A tryptophan on a loop of ribonuclease H from Bacillota marked the site studied here, its indole ring offering both a broad nonpolar face and a hydrogen-bond donor. The binder was a helical miniprotein of 73 residues.

Target sequence: MAGKFYSVYKGKSGEPKIFTSWDECKKEVIGFKGAIYKSFKTKEEAEQFILLNVNSSSGVKKDASLKEESFIADEGLTAYVDGSFSLEKKNYSYGMVCIENGEVVFTANGVGTDKNAISLRNVSGEVNGAMKAVEYAIENNFKQITIVFDYQGIESWALGTWKRNNDITKNYNEFMQEKMKEIKINFKKVKGHSGDKFNDMADKLAKEALGII

Starting binder sequence: RTIESYVEEIDNAKTDKEFEKKKDDLIDFIEEEGYSYDYLIELIDEETSDIFEYAIYYAINELEDRGIINFYQ

Structure prediction before any mutation:
């Protein structure tokens, strides 16, 4: 674990500051709505964070005004995945929409078959959907797949940047790491509930599998 | 109140509606208190419960979508 630099652009003091401890950064940002801060591995990155925010002036907004479009990868398969969960149905599900050359070529959904995976709620469906998409791509001889998801765990557990405290996320990481040796796997996050057409389709498929829509 | 107490309420939810409501309550609390991504990750590192890990990662994702928490990248 490398040391961290906590770069605060907006906090309680009203001035940009860099801290080397969370305890000190916490005093500056906890309880302050609209705090703008981020941690970095190097002081130089922390300084750049402040500089970029200062130089972007209050009137300049990167990407904030950009219209949300449904992402489709330039090459290979694009697969939108989503999961769902119901306490009342006592199960989880996945939905998947596969797109090639701008057209939906395959869809699937299913309910969970692993009782131990219920403990992670929706997340179990999300990782199951991602694994199903990779299996589909391999079975159909694609050279690459881009997995489009709205839950960061899909990328972070696959790449190992999030801690994996249970067998479901450990198995997902192992599966994805092994499959990355067979097919090129790219990741694209989209905002949940943003009106994305294909993300909405995957969500609907997951809920239909559970019978809750 | 504490993050742990909100997570306990999520774990004890009995209906899908209550489950979603209790998740929203936790997310709102984290936003109001201004907890960072790094702090929340440290909490997960200290805790081994599946429901705690689920709830915190879910909140992190929702707050990143709201523009309140920034991931790496």
């Amino acid at each position: 674990m490398a040391g961290k630099f906590y770069s605060v652009y907006k906090g309680k003091s009203g001035e940009p500051k860099i801290f080397t401890s969370w305890d000190e950064c916490k005093k500056e940002v906890i309880g302050f709505k609209g705090a703008i801060y981020k941690s970095f591995k190097t002081k130089e990155e922390a300084e750049q964070f402040i500089l970029l925010n200062v130089n972007s002036s209050s009137g300049v907004k990167k990407d904030a005004s950009l219209k949300e479009e449904s992402f489709i990868a330039d090459e290979g398969l694009t697969a939108y995945v989503d999961g769902s969960f119901s306490l009342e149905k006592k199960n989880y599900s996945y939905g998947m929409v596969c797109i090639e050359n701008g057209e939906v070529v395959f869809t699937a959904n299913g309910v969970g078959t692993d009782k131990n995976a219920i403990s992670l709620r929706n997340v179990s469906g999300e990782v199951n959907g991602a694994m199903k998409a990779v299996e589909y791509a391999i079975e159909n001889n694609f050279k690459q797949i881009t997995i489009v998801f709205d839950y960061q765990g899909i990328e972070s557990w696959a790449l190992g940047t999030w801690k994996r405290n249970n067998d479901i996320t450990k198995n997902y990481n192992e599966f994805m790491q092994e499959k990355m040796k067979e097919i090129k796997i790219n990741f694209k996050k989209v905002k949940g509930h943003s009106g994305d057409k294909f993300n909405d389709m995957a969500d609907k498929l997951a809920k239909e599998a559970l019978g809750i829509i | 109140r504490t993050i742990e107490s909100y997570v306990e309420e999520i774990d004890n939810a009995k209906t899908d509606k209550e489950f979603e409501k209790k998740k929203d309550d936790l997310i709102d609390f984290i936003e109001e208190e201004g907890y960072s991504y790094d702090y929340l990750i440290e909490l997960i590192d200290e805790e081994t419960s599946d429901i705690f890990e689920y709830a915190i990662y879910y909140a992190i994702n929702e707050l990143e979508d709201r523009g309140i928490i920034n991931f790496y990248q």

Nothing here was measured: the structures and effects on binding were a prediction model's estimates, plausible at best.

That tryptophan, target W162, met binder Y37 and Y57. The binder's fourth helix ran from target S119 past W157 to K189, while its second helix reached target F85 through E88. Each design was compared with the parent sequence, meaning the best one found up to that point.

## Design 1: Y57→P

Y57→P left predicted binding about the same. In the binder's fourth helix, tyrosine had rested against target W157 and W162 and hydrogen-bonded to the K163 backbone. Proline lost that bond but still touched both rings. Binder I41 also reached target W162, which may have helped offset the loss. The parent sequence was kept.

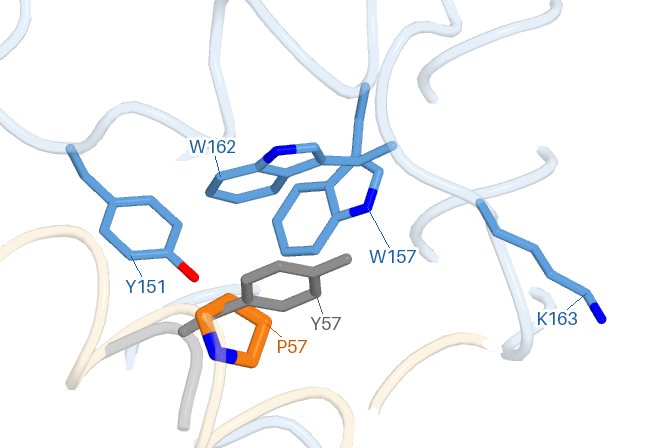
Y57→P near target Y151, W157, W162 and K163, with the old side chain gray, the new one orange and target residues blue. Each close-up shows one of several predicted models, with close polar atoms joined by dashes; the description keeps to bonds found in a majority of the models.

## Design 2: E32→K and I44→V

Together, E32→K and I44→V tied with the parent sequence by the score. Binder E32, in the second helix, had only grazed target G31 and K33, and lysine found no lasting partner. In the third helix, the V44 backbone bonded to target N165, but the binder shifted and its G34 and Y35 lost backbone bonds to target Y37. Neither mutation was retained.

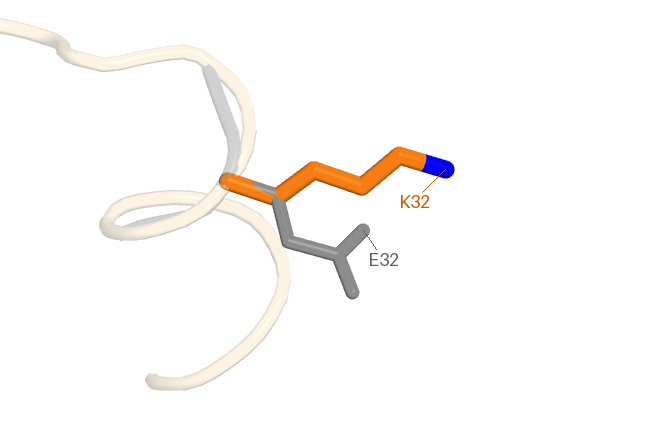
E32→K, with the old binder laid onto the new pose and no target residue near enough to draw.

## Design 3: E32→K

On its own, E32→K was expected neither to help nor to hurt. Lysine again made no steady contact, and the same backbone bonds to target Y37 disappeared, while binder D45 gained a salt bridge with target K163. Position 32 seemed too peripheral for its charge to matter much, and the parent sequence stood.

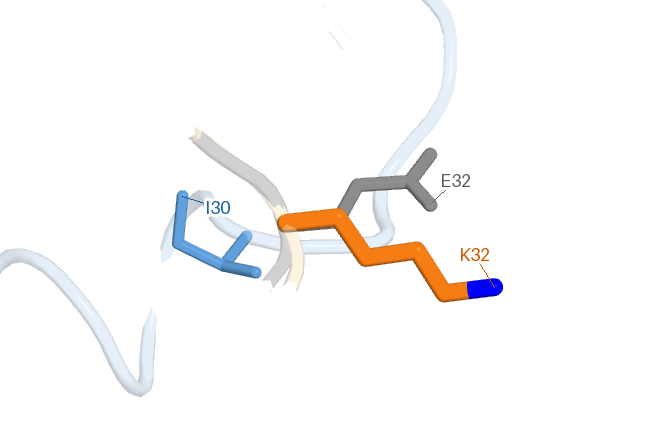
E32→K near target I30, with the old binder superposed on the new pose.

## Design 4: E32→R and E33→R

Predicted affinity hardly moved with E32→R and E33→R. Neither arginine engaged the target, and the backbone bond from binder position 33 to target G31 vanished as the pose shifted. The loop bonds to target Y37 went too, suggesting that this edge of the interface contributed little. Both mutations were dropped.

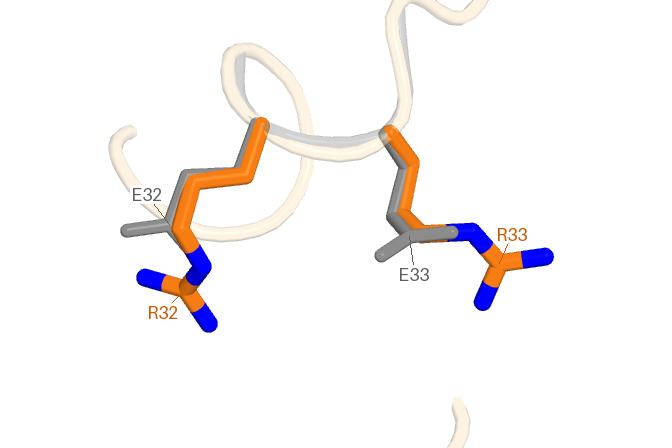
E32→R and E33→R, with the old binder laid onto the new pose and no target residue close enough to show.

## Design 5: I41→M, Y57→P and I68→V

Predicted binding was stronger with I41→M, Y57→P and I68→V. Neither isoleucine had made a steady contact. Now M41, in the binder's third helix, lay against target W162, and V68, in its last loop, touched target Y37 and bonded to it through the backbone. P57 stayed on target W157 and W162, without tyrosine's bond to K163.

A flexible methionine and a compact proline may have fitted well together around the indole. Proline alone had been neutral, however, and no single mutation could be credited. All three entered the parent sequence.

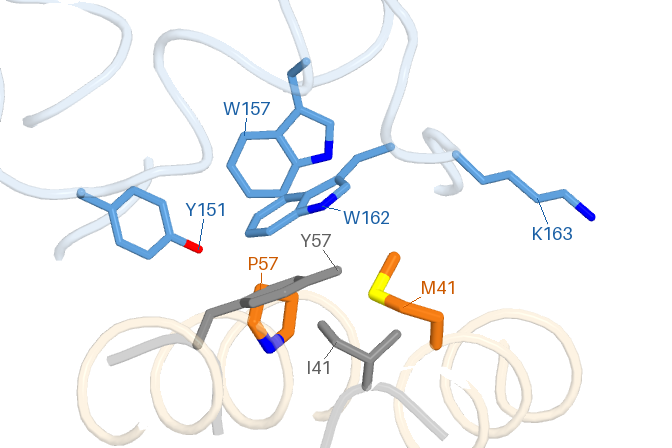
Y57→P and I41→M beside target Y151, W157, W162 and K163.

## Design 6: D65→Y

D65→Y was expected to reduce affinity. In the binder's fourth helix, aspartate had formed a salt bridge with target K189, touched K191 and bonded to the G192 backbone. Tyrosine lay against both lysines and bonded to the backbones of target D150, V190 and G192. The added hydrogen bonds apparently could not replace a negative charge beside these lysines, and D65 stayed.

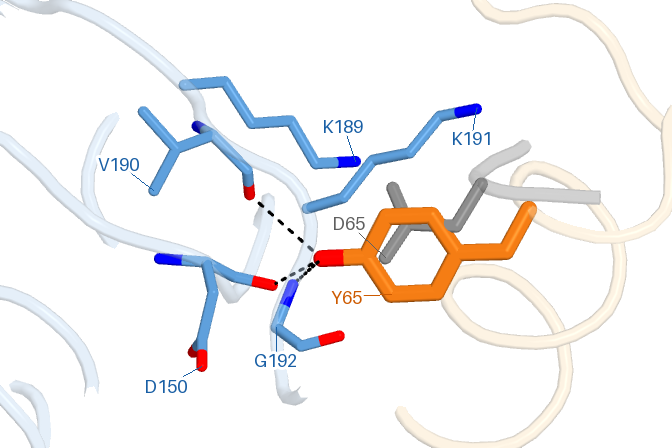
D65→Y among target D150, K189, V190, K191 and G192.

## Design 7: G34→F and D65→E

The design with G34→F and D65→E was far inferior by the score. Glutamate preserved the salt bridge with target K189 but lost the bond to G192. In a binder loop, F34 touched target I30, where glycine had made a backbone bond to target W22. Binder D38 also lost its salt bridge with target K4. The loop may have needed glycine's flexibility, or the longer acid may have fitted poorly. Both mutations were discarded.

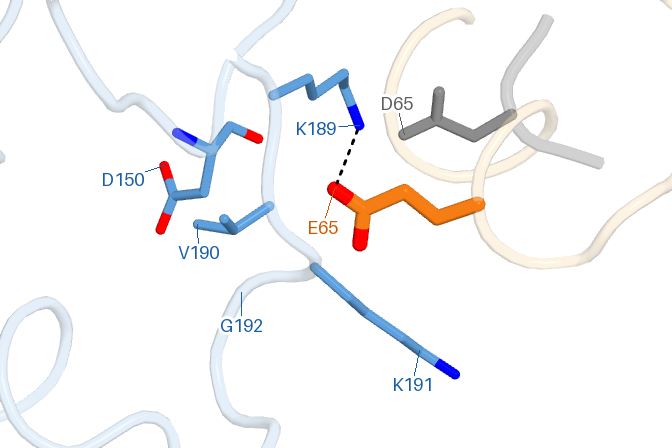
D65→E beside target D150 and K189 through G192.

## Design 8: F71→L

F71→L made no appreciable difference to predicted binding. From the binder's last loop, phenylalanine had touched target Q152, W162 and K189, whereas leucine, in a shifted pose, reached only Q152. The ring's wider reach therefore seemed dispensable, although the parent sequence kept F71.

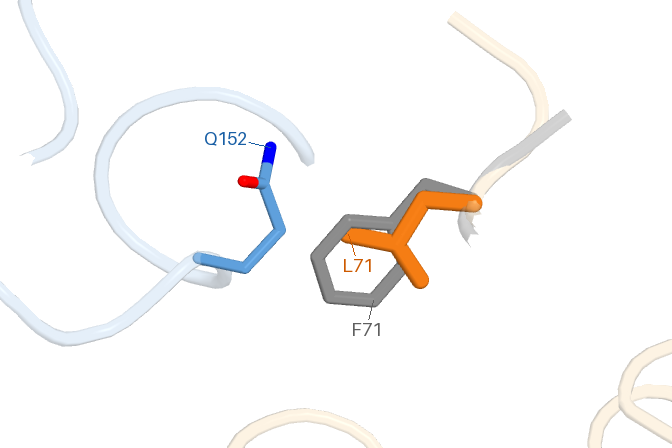
F71→L next to target Q152, with the old binder overlaid on the new pose.

## Design 9: F19→L and I44→V

F19→L with I44→V was expected to enhance affinity. In the binder's second helix, leucine kept phenylalanine's nonpolar contacts with target F85 and L87 but no longer touched R121. V44 only brushed target N165, losing the backbone bond that I44 had made, while binder D45 gained a bond to that residue. Binder Y54 lost its bond to target N122. These mixed changes did not clearly explain the gain. Both mutations were carried forward.

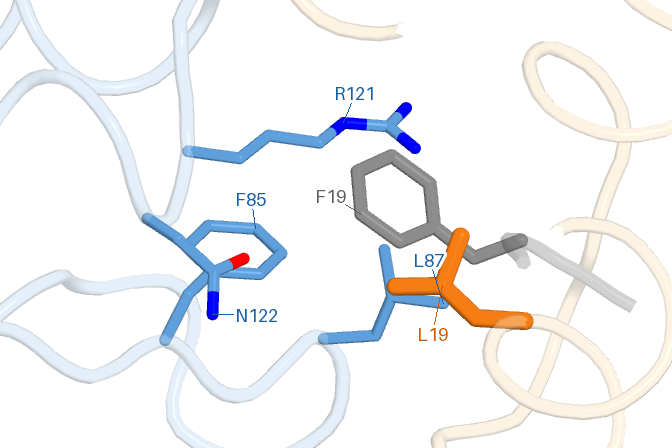
F19→L with target F85, L87, R121 and N122.

## Design 10: D50→H and Q73→Y

Predicted binding weakened with D50→H and Q73→Y. In the binder's fourth helix, D50 had hydrogen-bonded to target S119 and N166, and histidine merely leaned on S119. The binder's terminal residue made no steady contact before or after. Losing the small hydrogen-bond acceptor at position 50 was thus the likelier cause, though it was not tested alone. The parent sequence was unchanged.

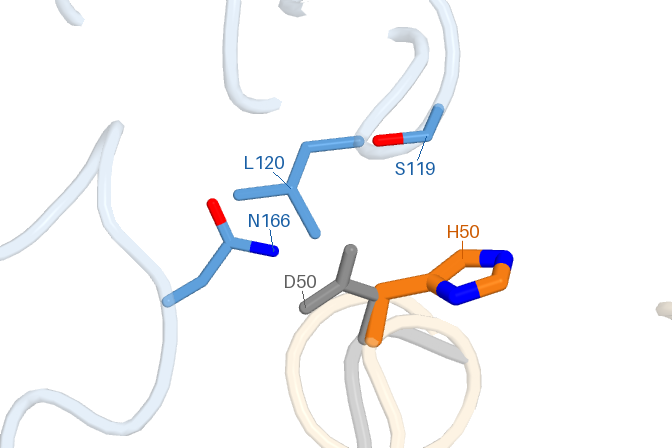
D50→H near target S119, L120 and N166, with the old binder laid onto the new pose.

## Design 11: E32→K and E53→Q

Combining E32→K and E53→Q gave a design that was superior by the score. K32 again had no stable partner. In the binder's fourth helix, E53 had touched target W157 and bonded to T169 and the backbones of N165 and N166. Glutamine confined its packing and bonding to N165, and in the shifted pose the binder's V44 backbone bonded there too.

An amide, able both to donate and to accept hydrogen bonds, may have suited that asparagine. Still, E32→K had been tested alone only in an earlier background, so it could have contributed. Both joined the parent sequence.

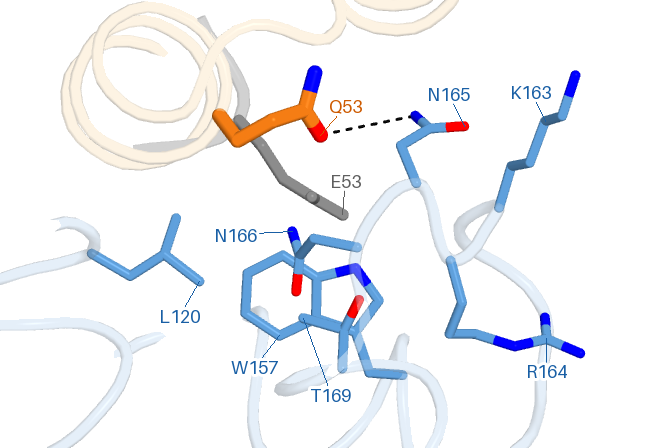
E53→Q among target residues including W157, N165, N166 and T169.

## Design 12: M41→D and Y58→I

M41→D and Y58→I together were expected to hurt binding greatly. Binder position 41 traded its contact with target W162 for a salt bridge with K163. In the fourth helix, I58 settled against target V123 and Y151, where tyrosine had only skimmed Y151. The pose moved, and binder Q53 lost its bond to target N165. Removing nonpolar cover from W162 was a plausible cause, but the two mutations were not separated, and neither was kept.

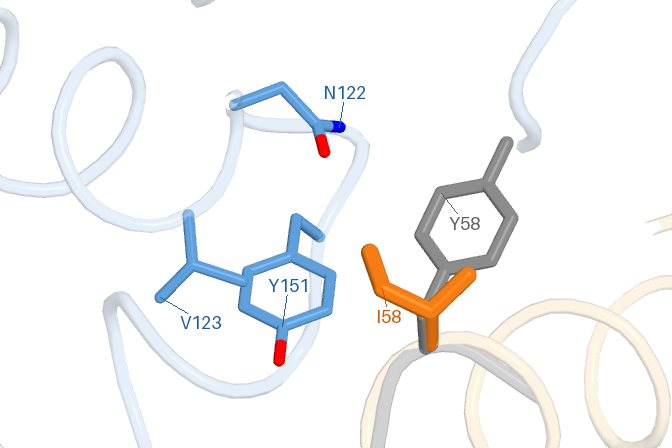
Y58→I beside target N122, V123 and Y151, with the old binder superposed on the new pose.

## Design 13: D45→G, I51→E and P57→Y

Predicted binding was far weaker with D45→G, I51→E and P57→Y. In the binder's third helix, D45 had touched target K163 and bonded to N165, and glycine scarcely reached N165. Position 51 remained marginal, near target R121. Tyrosine regained its bond to the target K163 backbone, but binder D11 lost its salt bridge with R121, and Q53 its bond to N165. Glycine may have loosened the helix, or tyrosine may have crowded binder M41. All three mutations were rejected.

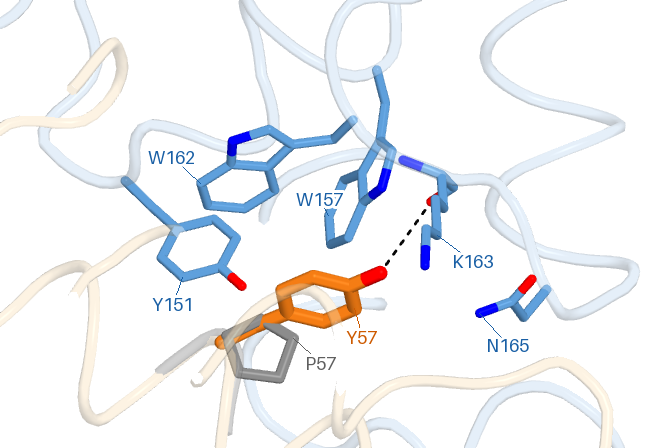
P57→Y near target Y151, W157, W162, K163 and N165, with the old binder overlaid on the new pose.

## Design 14: D16→K and D45→G

By the score, D16→K with D45→G was far inferior. The binder could not be placed reliably, so no new contacts could be read. In its second helix, D16 had bonded to target S86 and the L87 backbone, despite sitting near the like-charged E88. Lysine might have eased that repulsion but could not accept hydrogen bonds. Because D45→G also appeared in the previous design, the loss could not be pinned on lysine. The parent sequence remained.

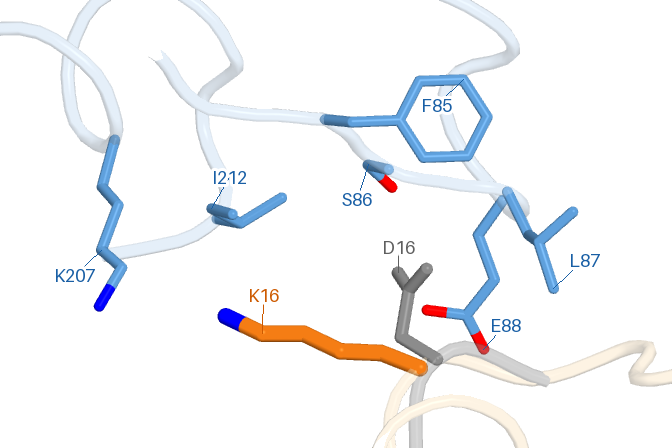
D16→K near target F85 through E88, K207 and I212, with the variant laid onto the earlier design's pose.

## Design 15: E64→L

E64→L strengthened predicted binding. In the binder's fourth helix, glutamate had formed a salt bridge with target K189, and leucine instead rested against Q152. As the pose shifted, binder I60 reached target W162 and binder Y72 met target K38, while F71 left K189. Binder D65 still paired with that lysine, so the neighbouring acid was probably worth less than the new packing. The mutation was adopted.

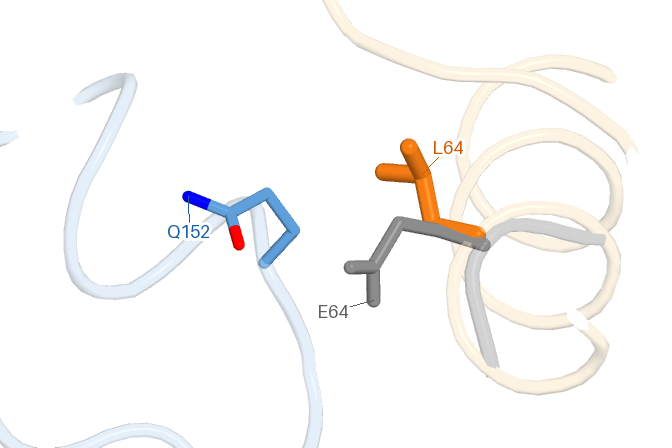
E64→L against target Q152, with the old binder laid onto the new pose.

## What the predictions favored

Design 15 was the best overall and far superior to the start by the score, with a confidently modelled interface. It carried F19→L, E32→K, I41→M, I44→V, E53→Q, Y57→P, E64→L and I68→V.

Final binder sequence: RTIESYVEEIDNAKTDKELEKKKDDLIDFIEKEGYSYDYLMELVDEETSDIFQYAIPYAINELLDRGVINFYQ

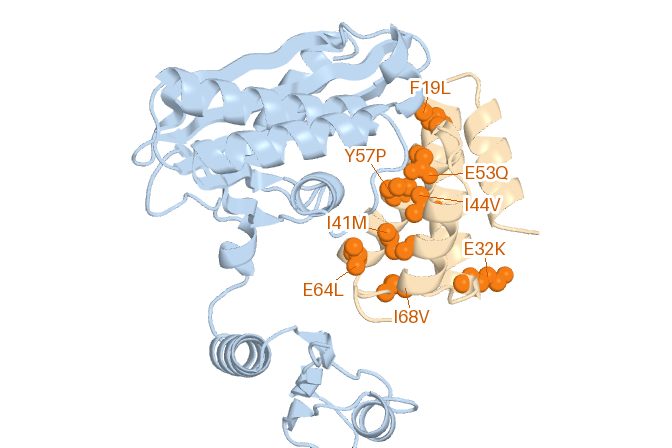
The final complex, with the target pale blue, the binder pale orange and side chains that differ from the start shown as orange spheres.

The predictions favored nonpolar cover for target W162, supplied by binder M41, P57 and I60 alongside a hydrogen bond from binder Y37. Leucine suited binder position 19, against target F85 and L87, and position 64, against target Q152. Only the gain at 64 was traced to a single mutation.

Around this packing, they favored short acids and amides: binder D65 at target K189 and G192, D50 at S119, D16 at S86, and D45 and Q53 at N165. Of these, D65 had the most direct support. Binder D11, Y54 and N61 also held the interface but were never varied, while positions 32, 33 and 71 tolerated the changes tried.

The predictions argued against tyrosine at binder position 65. Less certainly, since these came in combinations, they disfavored a longer acid there, charge at 41, glycine at 45, histidine at 50, lysine at 16 and bulk at 34. New hydrogen bonds or salt bridges did not reliably raise predicted affinity when they came at the cost of the charge at 65 or the packing on target W162.